Scientist: The target is a JAB domain-containing protein from Lactiplantibacillus plantarum: MGQVYGSEQLGAVLARDFANLEQEQLQLLCLDTKNQVIKRQVFFQGTLNSCPAQPREIIKVALTTPTARVVIAHNHPSGDVTPSKKDVEFTKRLQLACELMGLPLLDSFIIGVNDYFSFAEQGVLNCNTDS

The starting nanobody, numbered sequentially along its chain, is: QVQLQESGGGLVQAGGSLRLSCAASGTIFSLSVVGWYRQAPGKERELVAGIIFNGDTNYADSVKGRFTISRDNAKNTVYLQMNSLKPEDTAVYYCAVLNLGEGDGPSDDPYWGQGTQVTVSS

A model of the two together, with the target as the first chain:
Amino acid sequence: MGQVYGSEQLGAVLARDFANLEQEQLQLLCLDTKNQVIKRQVFFQGTLNSCPAQPREIIKVALTTPTARVVIAHNHPSGDVTPSKKDVEFTKRLQLACELMGLPLLDSFIIGVNDYFSFAEQGVLNCNTDS
Amino acid sequence: QVQLQESGGGLVQAGGSLRLSCAASGTIFSLSVVGWYRQAPGKERELVAGIIFNGDTNYADSVKGRFTISRDNAKNTVYLQMNSLKPEDTAVYYCAVLNLGEGDGPSDDPYWGQGTQVTVSS
């Protein structure tokens, strides 16, 4: 994964990495102060007894490393990258929880077959646009 | 219905101390993340400190070493101990609570208090 330079670079890498996934999953990328990916954790949506993709579980993982900022990504196996209402609400709730704990959410990606949707690129995140 | 009450603000000389309290009702405090924000006139609201349900904390660089956030789950209260106060700490301080419990209905947006004024004179 290496260093993150921007949403287009990261979106392209994620689109390739998710290309063969048949199930929805969410991945957390923990970045250090130099935007190096220091942890990548997989969560599964819609499960009751496994590593669930809930904000409190995601934040617990991010706090186990010297994380400066985070990115999330999840796939839509259908290939349609349009965020659902639940996707938007989840992302905004996670963003606020991350802010309170000093873990700015840089972006949220929805990954399709050969395409992605970036919340930051589309102005959906309520974030300060730091370079 | 979640309700938040901040208290403990006031006027203090530089170098002094204040302790802010945020008492919450109507939420499961042990499943929450709680933060203190402040807003000075003409500036955007900024995070001061946060504390999450497991006791981990976060501080803005401008207050590290001077401010301490803590929680008392039995009293549903979060505290901000503010030591070595400076004139630039002058602001309205707000408590925010976000419940991270297992509900997944429409957004449970953070609940904000009405704010408490802190004024630090030189």
């Amino acid at each position: 994964m290496g260093q993150v330079y921007g949403s287009e670079q990261l979106g392209a890498v994620l689109a390739r990495d998710f290309a063969n996934l048949e199930q929805e999953q969410l991945q957390l990328l923990c970045l250090d102060t130099k935007n190096q990916v220091i942890k990548r954790q997989v969560f599964f949506q819609g499960t009751l007894n496994s590593c669930p993709a809930q904000p409190r579980e995601i934040i617990k993982v991010a706090l186990t490393t010297p994380t400066a900022r985070v990115v999330i990504a999840h796939n839509h196996p259908s290939g349609d990258v349009t965020p659902s209402k639940k996707d938007v609400e989840f992302t905004k709730r996670l963003q606020l929880a991350c802010e309170l704990m000093g873990l700015p959410l840089l972006d949220s990606f929805i990954i399709g077959v050969n395409d992605y949707f970036s919340f930051a690129e589309q102005g959906v995140l309520n974030c300060n646009t730091d370079s | 219905q979640v309700q938040l009450q901040e208290s403990g603000g006031g006027l203090v000389q530089a170098g002094g101390s204040l302790r802010l309290s945020c008492a919450a009702s109507g939420t499961i405090f042990s499943l929450s993340v709680v933060g203190w924000y402040r807003q000075a006139p003409g500036k955007e609201r900024e995070l001061v400190a946060g504390i999450i349900f497991n006791g981990d904390t976060n501080y803005a660089d401008s207050v590290k070493g001077r401010f301490t956030i803590s929680r008392d789950n039995a009293k549903n209260t979060v505290y901000l101990q503010m030591n070595s106060l400076k004139p630039e700490d002058t602001a309205v301080y707000y408590c925010a609570v976000l419940n991270l419990g297992e509900g997944d209905g429409p957004s449970d947006d953070p609940y904000w208090g009405q704010g408490t004024q802190v004024t630090v004179s030189s």

Every structure and outcome here is a prediction, with no binding measurements behind it.

What does L100F do in the binder's CDR3?

Colleague: It underperforms badly in silico. The binder's Leu100 rests against target Arg56 and Ala97, and its backbone hydrogen-bonds to that arginine. With phenylalanine, the model finds no reliable placement for the binder, perhaps because the rigid ring is too bulky. The starting design remains our reference, the best so far.

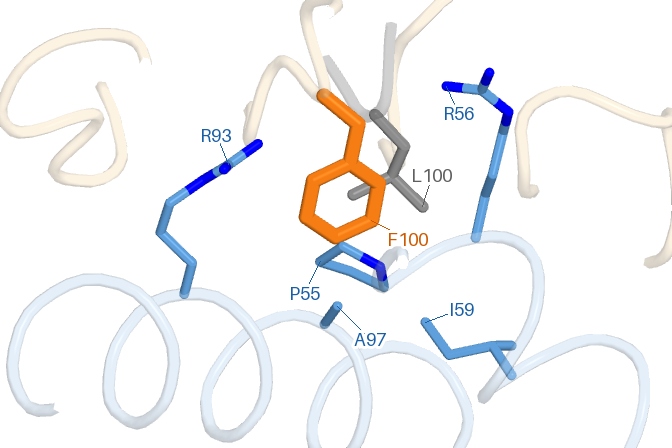
L100F near target Arg56, Ile59 and Ala97, with the old side chain gray, the new one orange and target residues blue. Throughout, dashed lines are the polar contacts of just the one model drawn; the text counts only contacts that most of the models share.

Scientist: What about D56I+S107T, in CDR2 and CDR3?

Colleague: The pair is predicted to be helpful and becomes the reference. Binder Asp56 only grazes target Leu63 and Met101, whereas isoleucine settles against Leu63, a natural hydrophobic partner. Binder Ser107 has no lasting contact, but threonine hydrogen-bonds to the target's Glu89 backbone and leans on Lys92 and Arg93. Either swap could account for the gain.

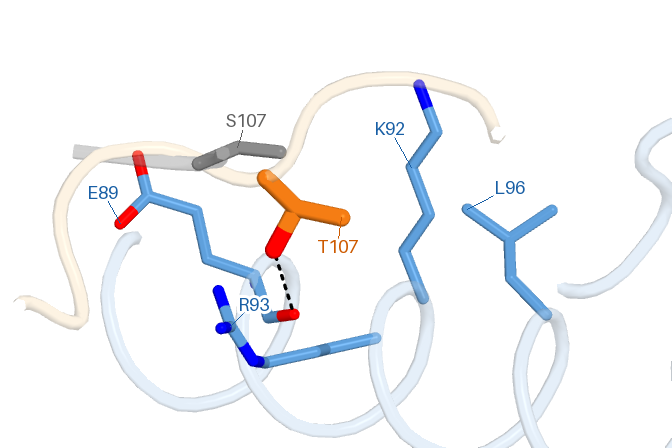
S107T with target Glu89, Lys92, Arg93 and Leu96.

Scientist: And L98I, in CDR3?

Colleague: It is predicted to be harmless but no better, so Leu98 stays. Both isomers lie against target Leu96, Ala97 and Leu100, suggesting that this greasy patch accepts either shape. Other contacts shuffle: binder Asn58 gains a hydrogen bond to the target's Leu100 backbone, while binder Tyr37 loses one to the Glu99 backbone.

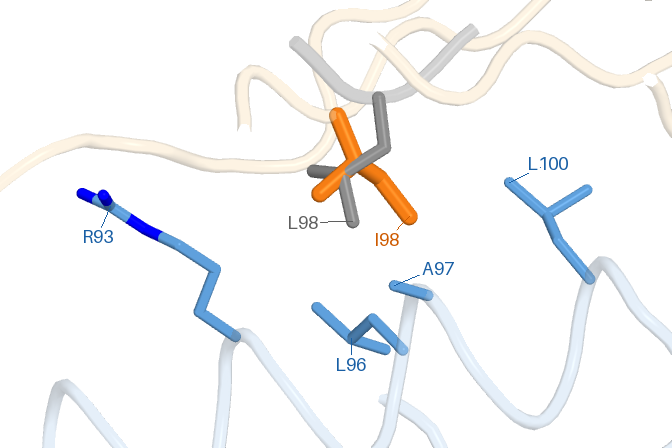
L98I with target Leu96, Ala97 and Leu100.

Scientist: How does G35L fare, at the end of CDR1?

Colleague: That variant is far less likely to bind, by the model, and is dropped. Binder Gly35 just brushes target Leu100, and with leucine there no convincing complex emerges. I infer that the gap is too small for so large a side chain.

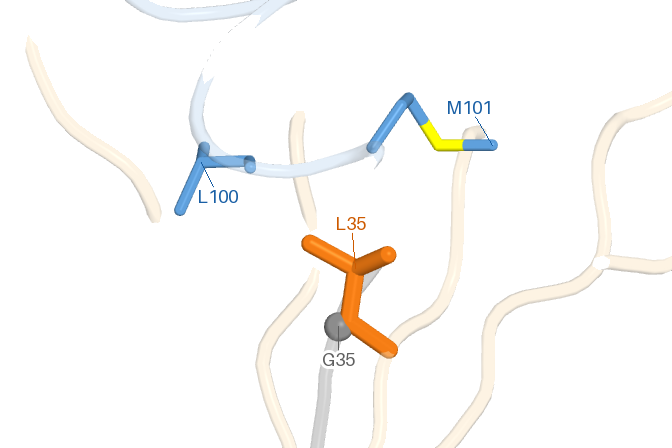
G35L with target Leu100 and Met101.

Scientist: What happens with I56R in CDR2?

Colleague: The predicted effect is negative, so Ile56 stays. Arginine keeps the contact with target Leu63 and also reaches Met101, but it brings a charge to a hydrophobic surface, which may be costly. Elsewhere, binder Ile52 loses target Lys60 and binder Tyr37 loses its hydrogen bond to Glu99, though binder Asn58 gains contacts.

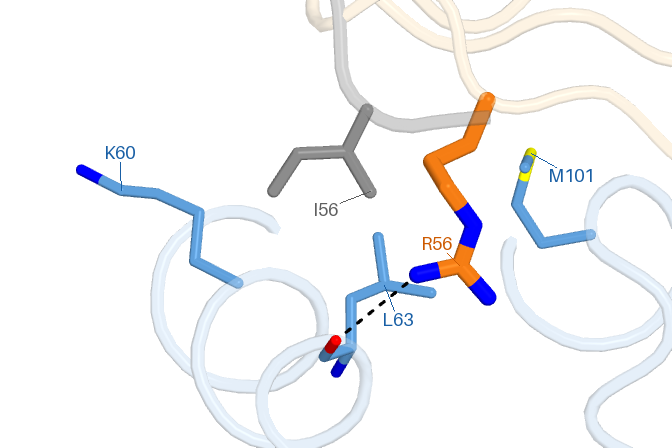
I56R with target Lys60, Leu63 and Met101.

Scientist: And L31Y, in CDR1?

Colleague: It performs about like the reference in silico and is not kept. Binder Leu31 has no consistent partner here, while tyrosine lies against target Arg56, as aromatic rings often do. Meanwhile, binder Thr107 loses its hydrogen bond to the target's Glu89 backbone, so the changes may cancel.

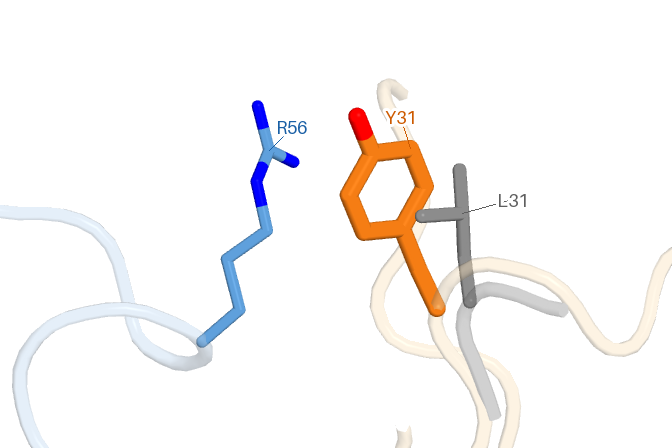
L31Y with target Arg56.

Scientist: What about I56V+E102N, in CDR2 and CDR3?

Colleague: The predicted effect is neutral, and the reference stands. Valine still meets target Leu63. Binder Glu102, which forms a salt bridge with target Arg56 in the starting design, only skims it in the reference, whereas asparagine hydrogen-bonds to it. The binder's backbone bond to Arg56 moves from Leu100 to Gly101, and Asp104 adds one to target Arg93.

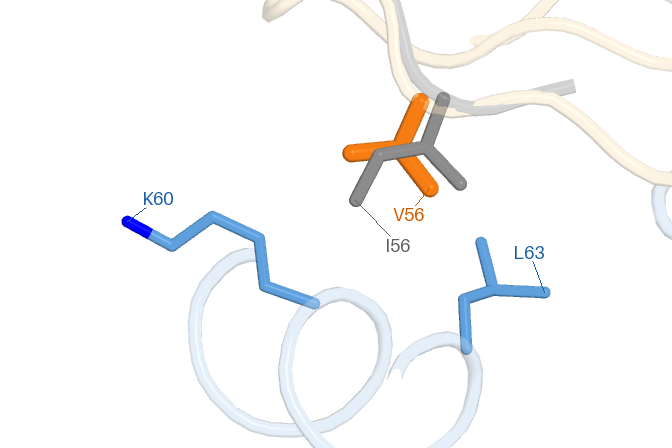
I56V with target Lys60 and Leu63.

Scientist: And I56V alone?

Colleague: It underperforms in silico, so we keep isoleucine. The contact with target Leu63 survives, though the shorter valine may cover it less well. Farther away, binder Thr107 loses its hold on target Lys92 and the Glu89 backbone. The comparison suggests that E102N offsets a cost of valine in the previous variant.

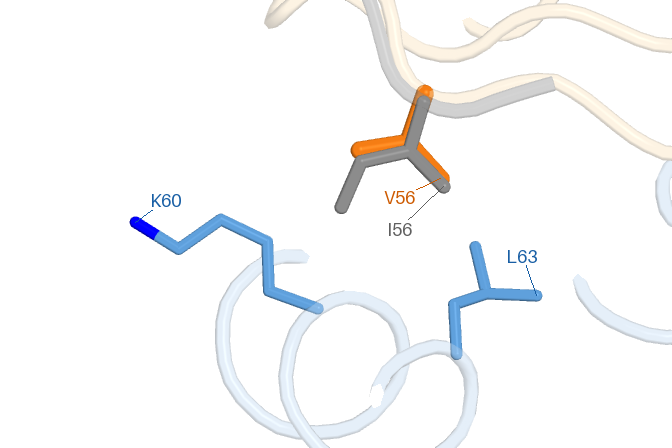
I56V with target Lys60 and Leu63.

Scientist: What does I52V do, also in CDR2?

Colleague: It is predicted to be very harmful and is discarded. Binder Ile52 nestles among target Lys60, Leu63 and Met101, and with valine the model cannot settle on a bound arrangement. Only a methyl group is missing, so isoleucine's full reach probably matters here.

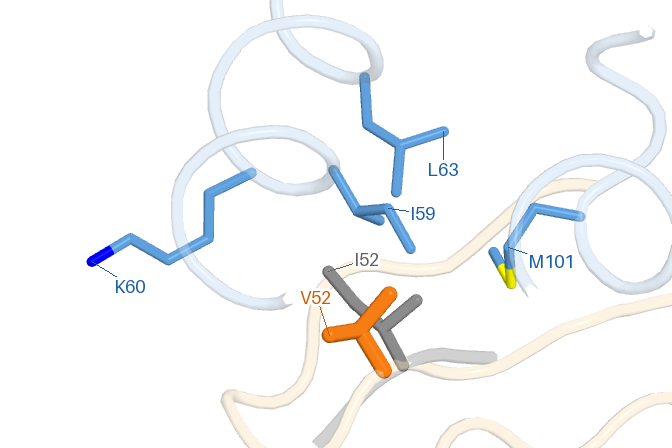
I52V with target Ile59, Lys60, Leu63 and Met101.

Scientist: How about G35I?

Colleague: The predicted effect is strongly negative, and Gly35 stays. Glycine's faint contact with target Leu100 gives way to a complex too uncertain to interpret. Isoleucine branches right beside the backbone and presumably crowds the space, as leucine seems to.

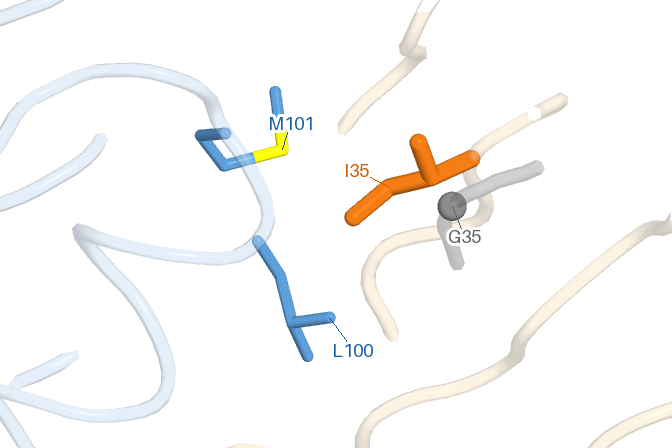
G35I with target Leu100 and Met101.

Scientist: And G50Q, at the start of CDR2?

Colleague: By the model, it is much less likely to bind, so the reference holds. Binder Gly50 lightly touches target Met101, and glutamine leaves no dependable docking. A long polar side chain may lack both room and hydrogen-bond partners beside that methionine.

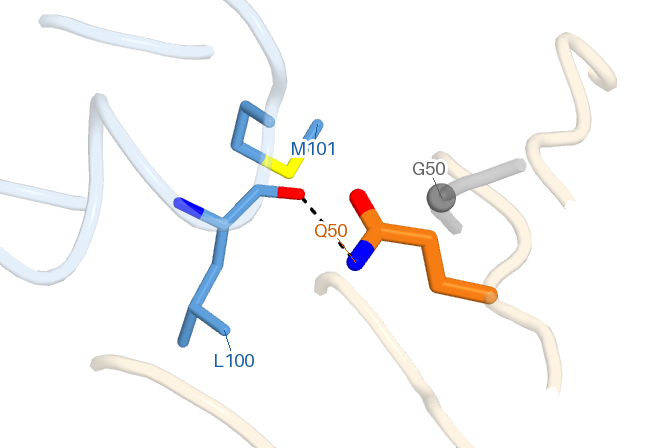
G50Q with target Leu100 and Met101.

Scientist: What comes of G35Y+E102L?

Colleague: The pair underperforms severely in silico, and neither swap is kept. In the reference, binder Gly35 skims target Leu100 and binder Glu102 skims target Arg56; the variant has no trustworthy placement. Tyrosine's bulk is a plausible culprit, given the earlier swaps at 35, but leucine also removes a charge that complements arginine. Their effects can't be separated.

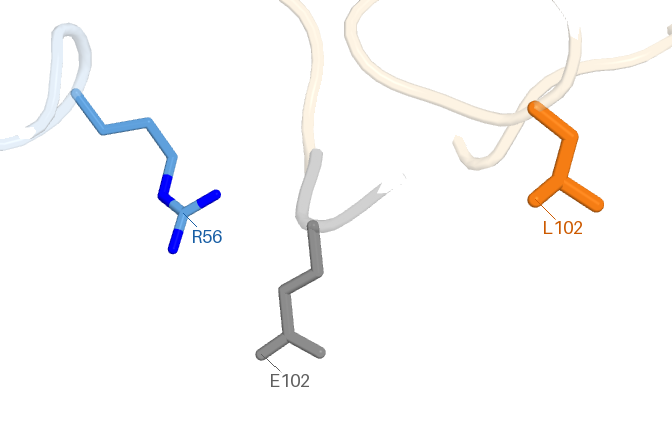
E102L with target Arg56, the variant laid onto the earlier design's pose.

Scientist: And G35M?

Colleague: It is predicted to be highly harmful and is set aside. Where glycine sits at the edge of target Leu100, methionine yields no credible complex. It is flexible and unbranched, so size seems a likelier obstacle than branching.

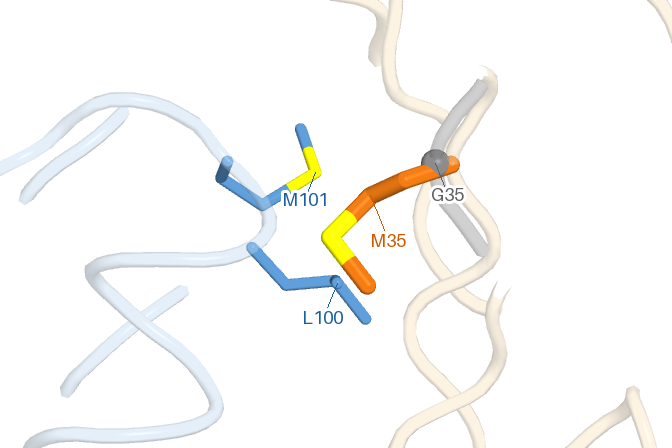
G35M with target Leu100 and Met101, the variant laid onto the earlier design's pose.

Scientist: What does D108E do in CDR3?

Colleague: It outperforms the reference in silico and takes its place. Aspartate and glutamate both only graze target Leu96, so the direct contacts don't explain why. The loop may settle differently: binder Thr107 gains a bond from its own backbone to target Glu89, Gly101 takes over Leu100's bond to target Arg56, and Asn99 loses its bond to target Arg93. In CDR2, Asn54 gains contact with target Lys60.

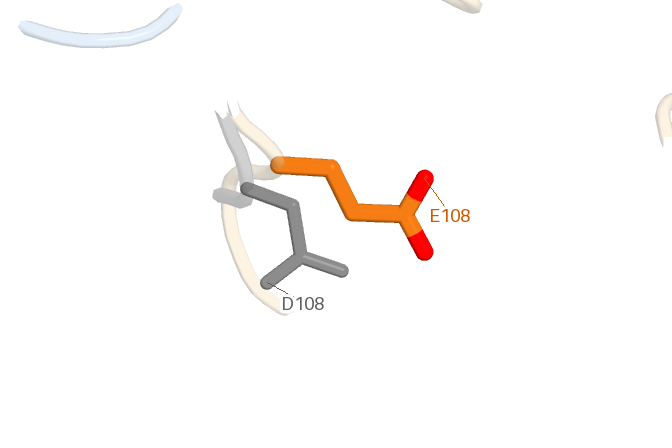
D108E, with no target residue close enough to be drawn.

Scientist: How does G35A fare?

Colleague: The predicted effect is positive, making this the new reference. Alanine turns glycine's glancing contact with target Leu100 into real packing. Binder framework Trp112 also meets that leucine, although binder Leu47 loses target Met101. A methyl group seems to fill a gap that the larger side chains overfill.

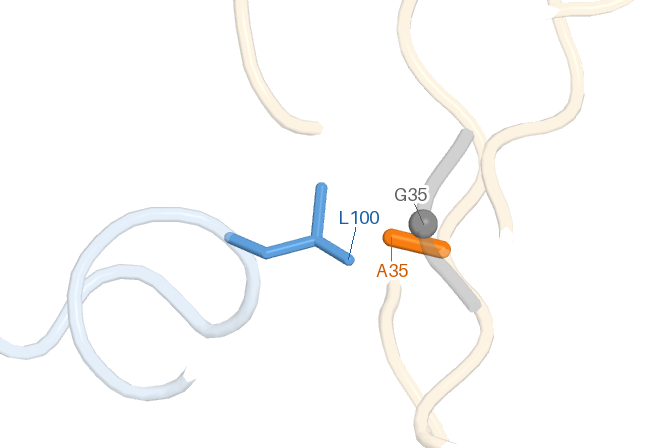
G35A with target Leu100.

Scientist: And L100Q, in the binder's CDR3?

Colleague: That variant is less likely to bind, by the model, so leucine stays. Leucine sits against target Arg56 and Ala97, while glutamine keeps no stable contact. Binder Ile52 also loses target Lys60 and Leu63, despite new contacts from binder Val33 and Pro110. Together with L100F, this suggests the spot needs a hydrophobic side chain of moderate size.

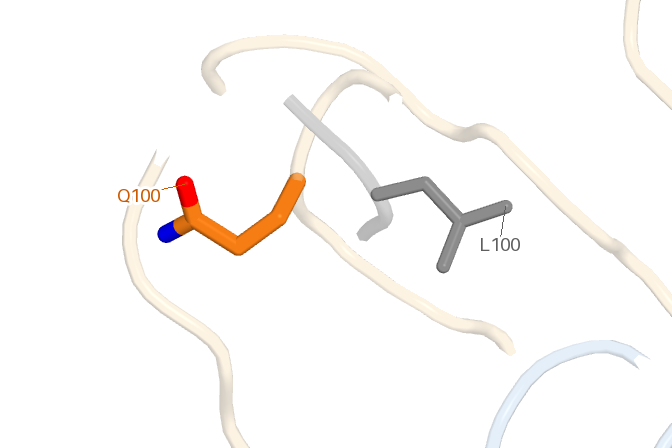
L100Q, the old binder laid onto the new pose, with no target residue close enough to be drawn.

Scientist: Which design comes out best overall?

Colleague: The one carrying G35A+D56I+S107T+D108E. It far outperforms the start in silico, though its modelled interface is only moderately certain. Its sequence is: QVQLQESGGGLVQAGGSLRLSCAASGTIFSLSVVAWYRQAPGKERELVAGIIFNGITNYADSVKGRFTISRDNAKNTVYLQMNSLKPEDTAVYYCAVLNLGEGDGPTEDPYWGQGTQVTVSS

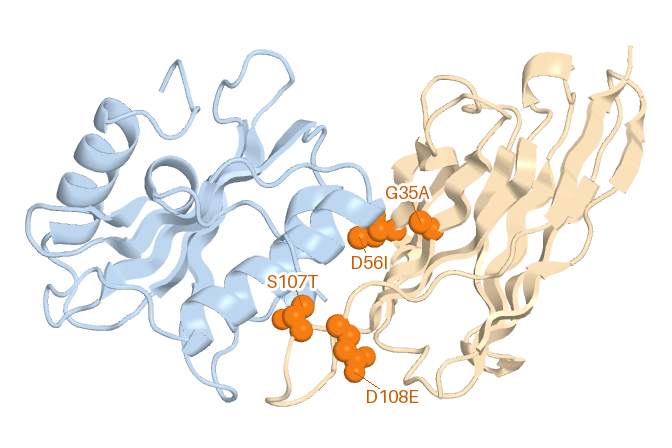
The whole final complex, target pale blue and binder pale orange, with side chains that differ from the start as orange spheres.

Scientist: So what does this target want from a binder?

Colleague: The predictions favor close hydrophobic cover of a mostly helical surface. Binder Ala35, Tyr37 and Trp112 surround target Leu100, with Tyr37 also hydrogen-bonding to the target backbone. Binder Val33 and Ile52 meet target Met101, and the isoleucines at 52 and 56 cover target Leu63. Binder Phe53 lies against target Arg56 and Lys60. In CDR3, position 98 takes leucine or isoleucine against target Leu96 and Ala97, while position 100 favors leucine against Arg56 and Ala97.

At the polar edge, the favored design has Thr107 hydrogen-bonding to target Glu89, plus glutamate at 108, whose benefit seems indirect.

The predictions argue against side chains much larger than alanine at binder position 35, glutamine at 50, valine at 52, arginine or an uncompensated valine at 56, and phenylalanine or glutamine at 100. Fit appears to matter most, since a single methyl group added at 35 or removed at 52 changes the predicted outcome.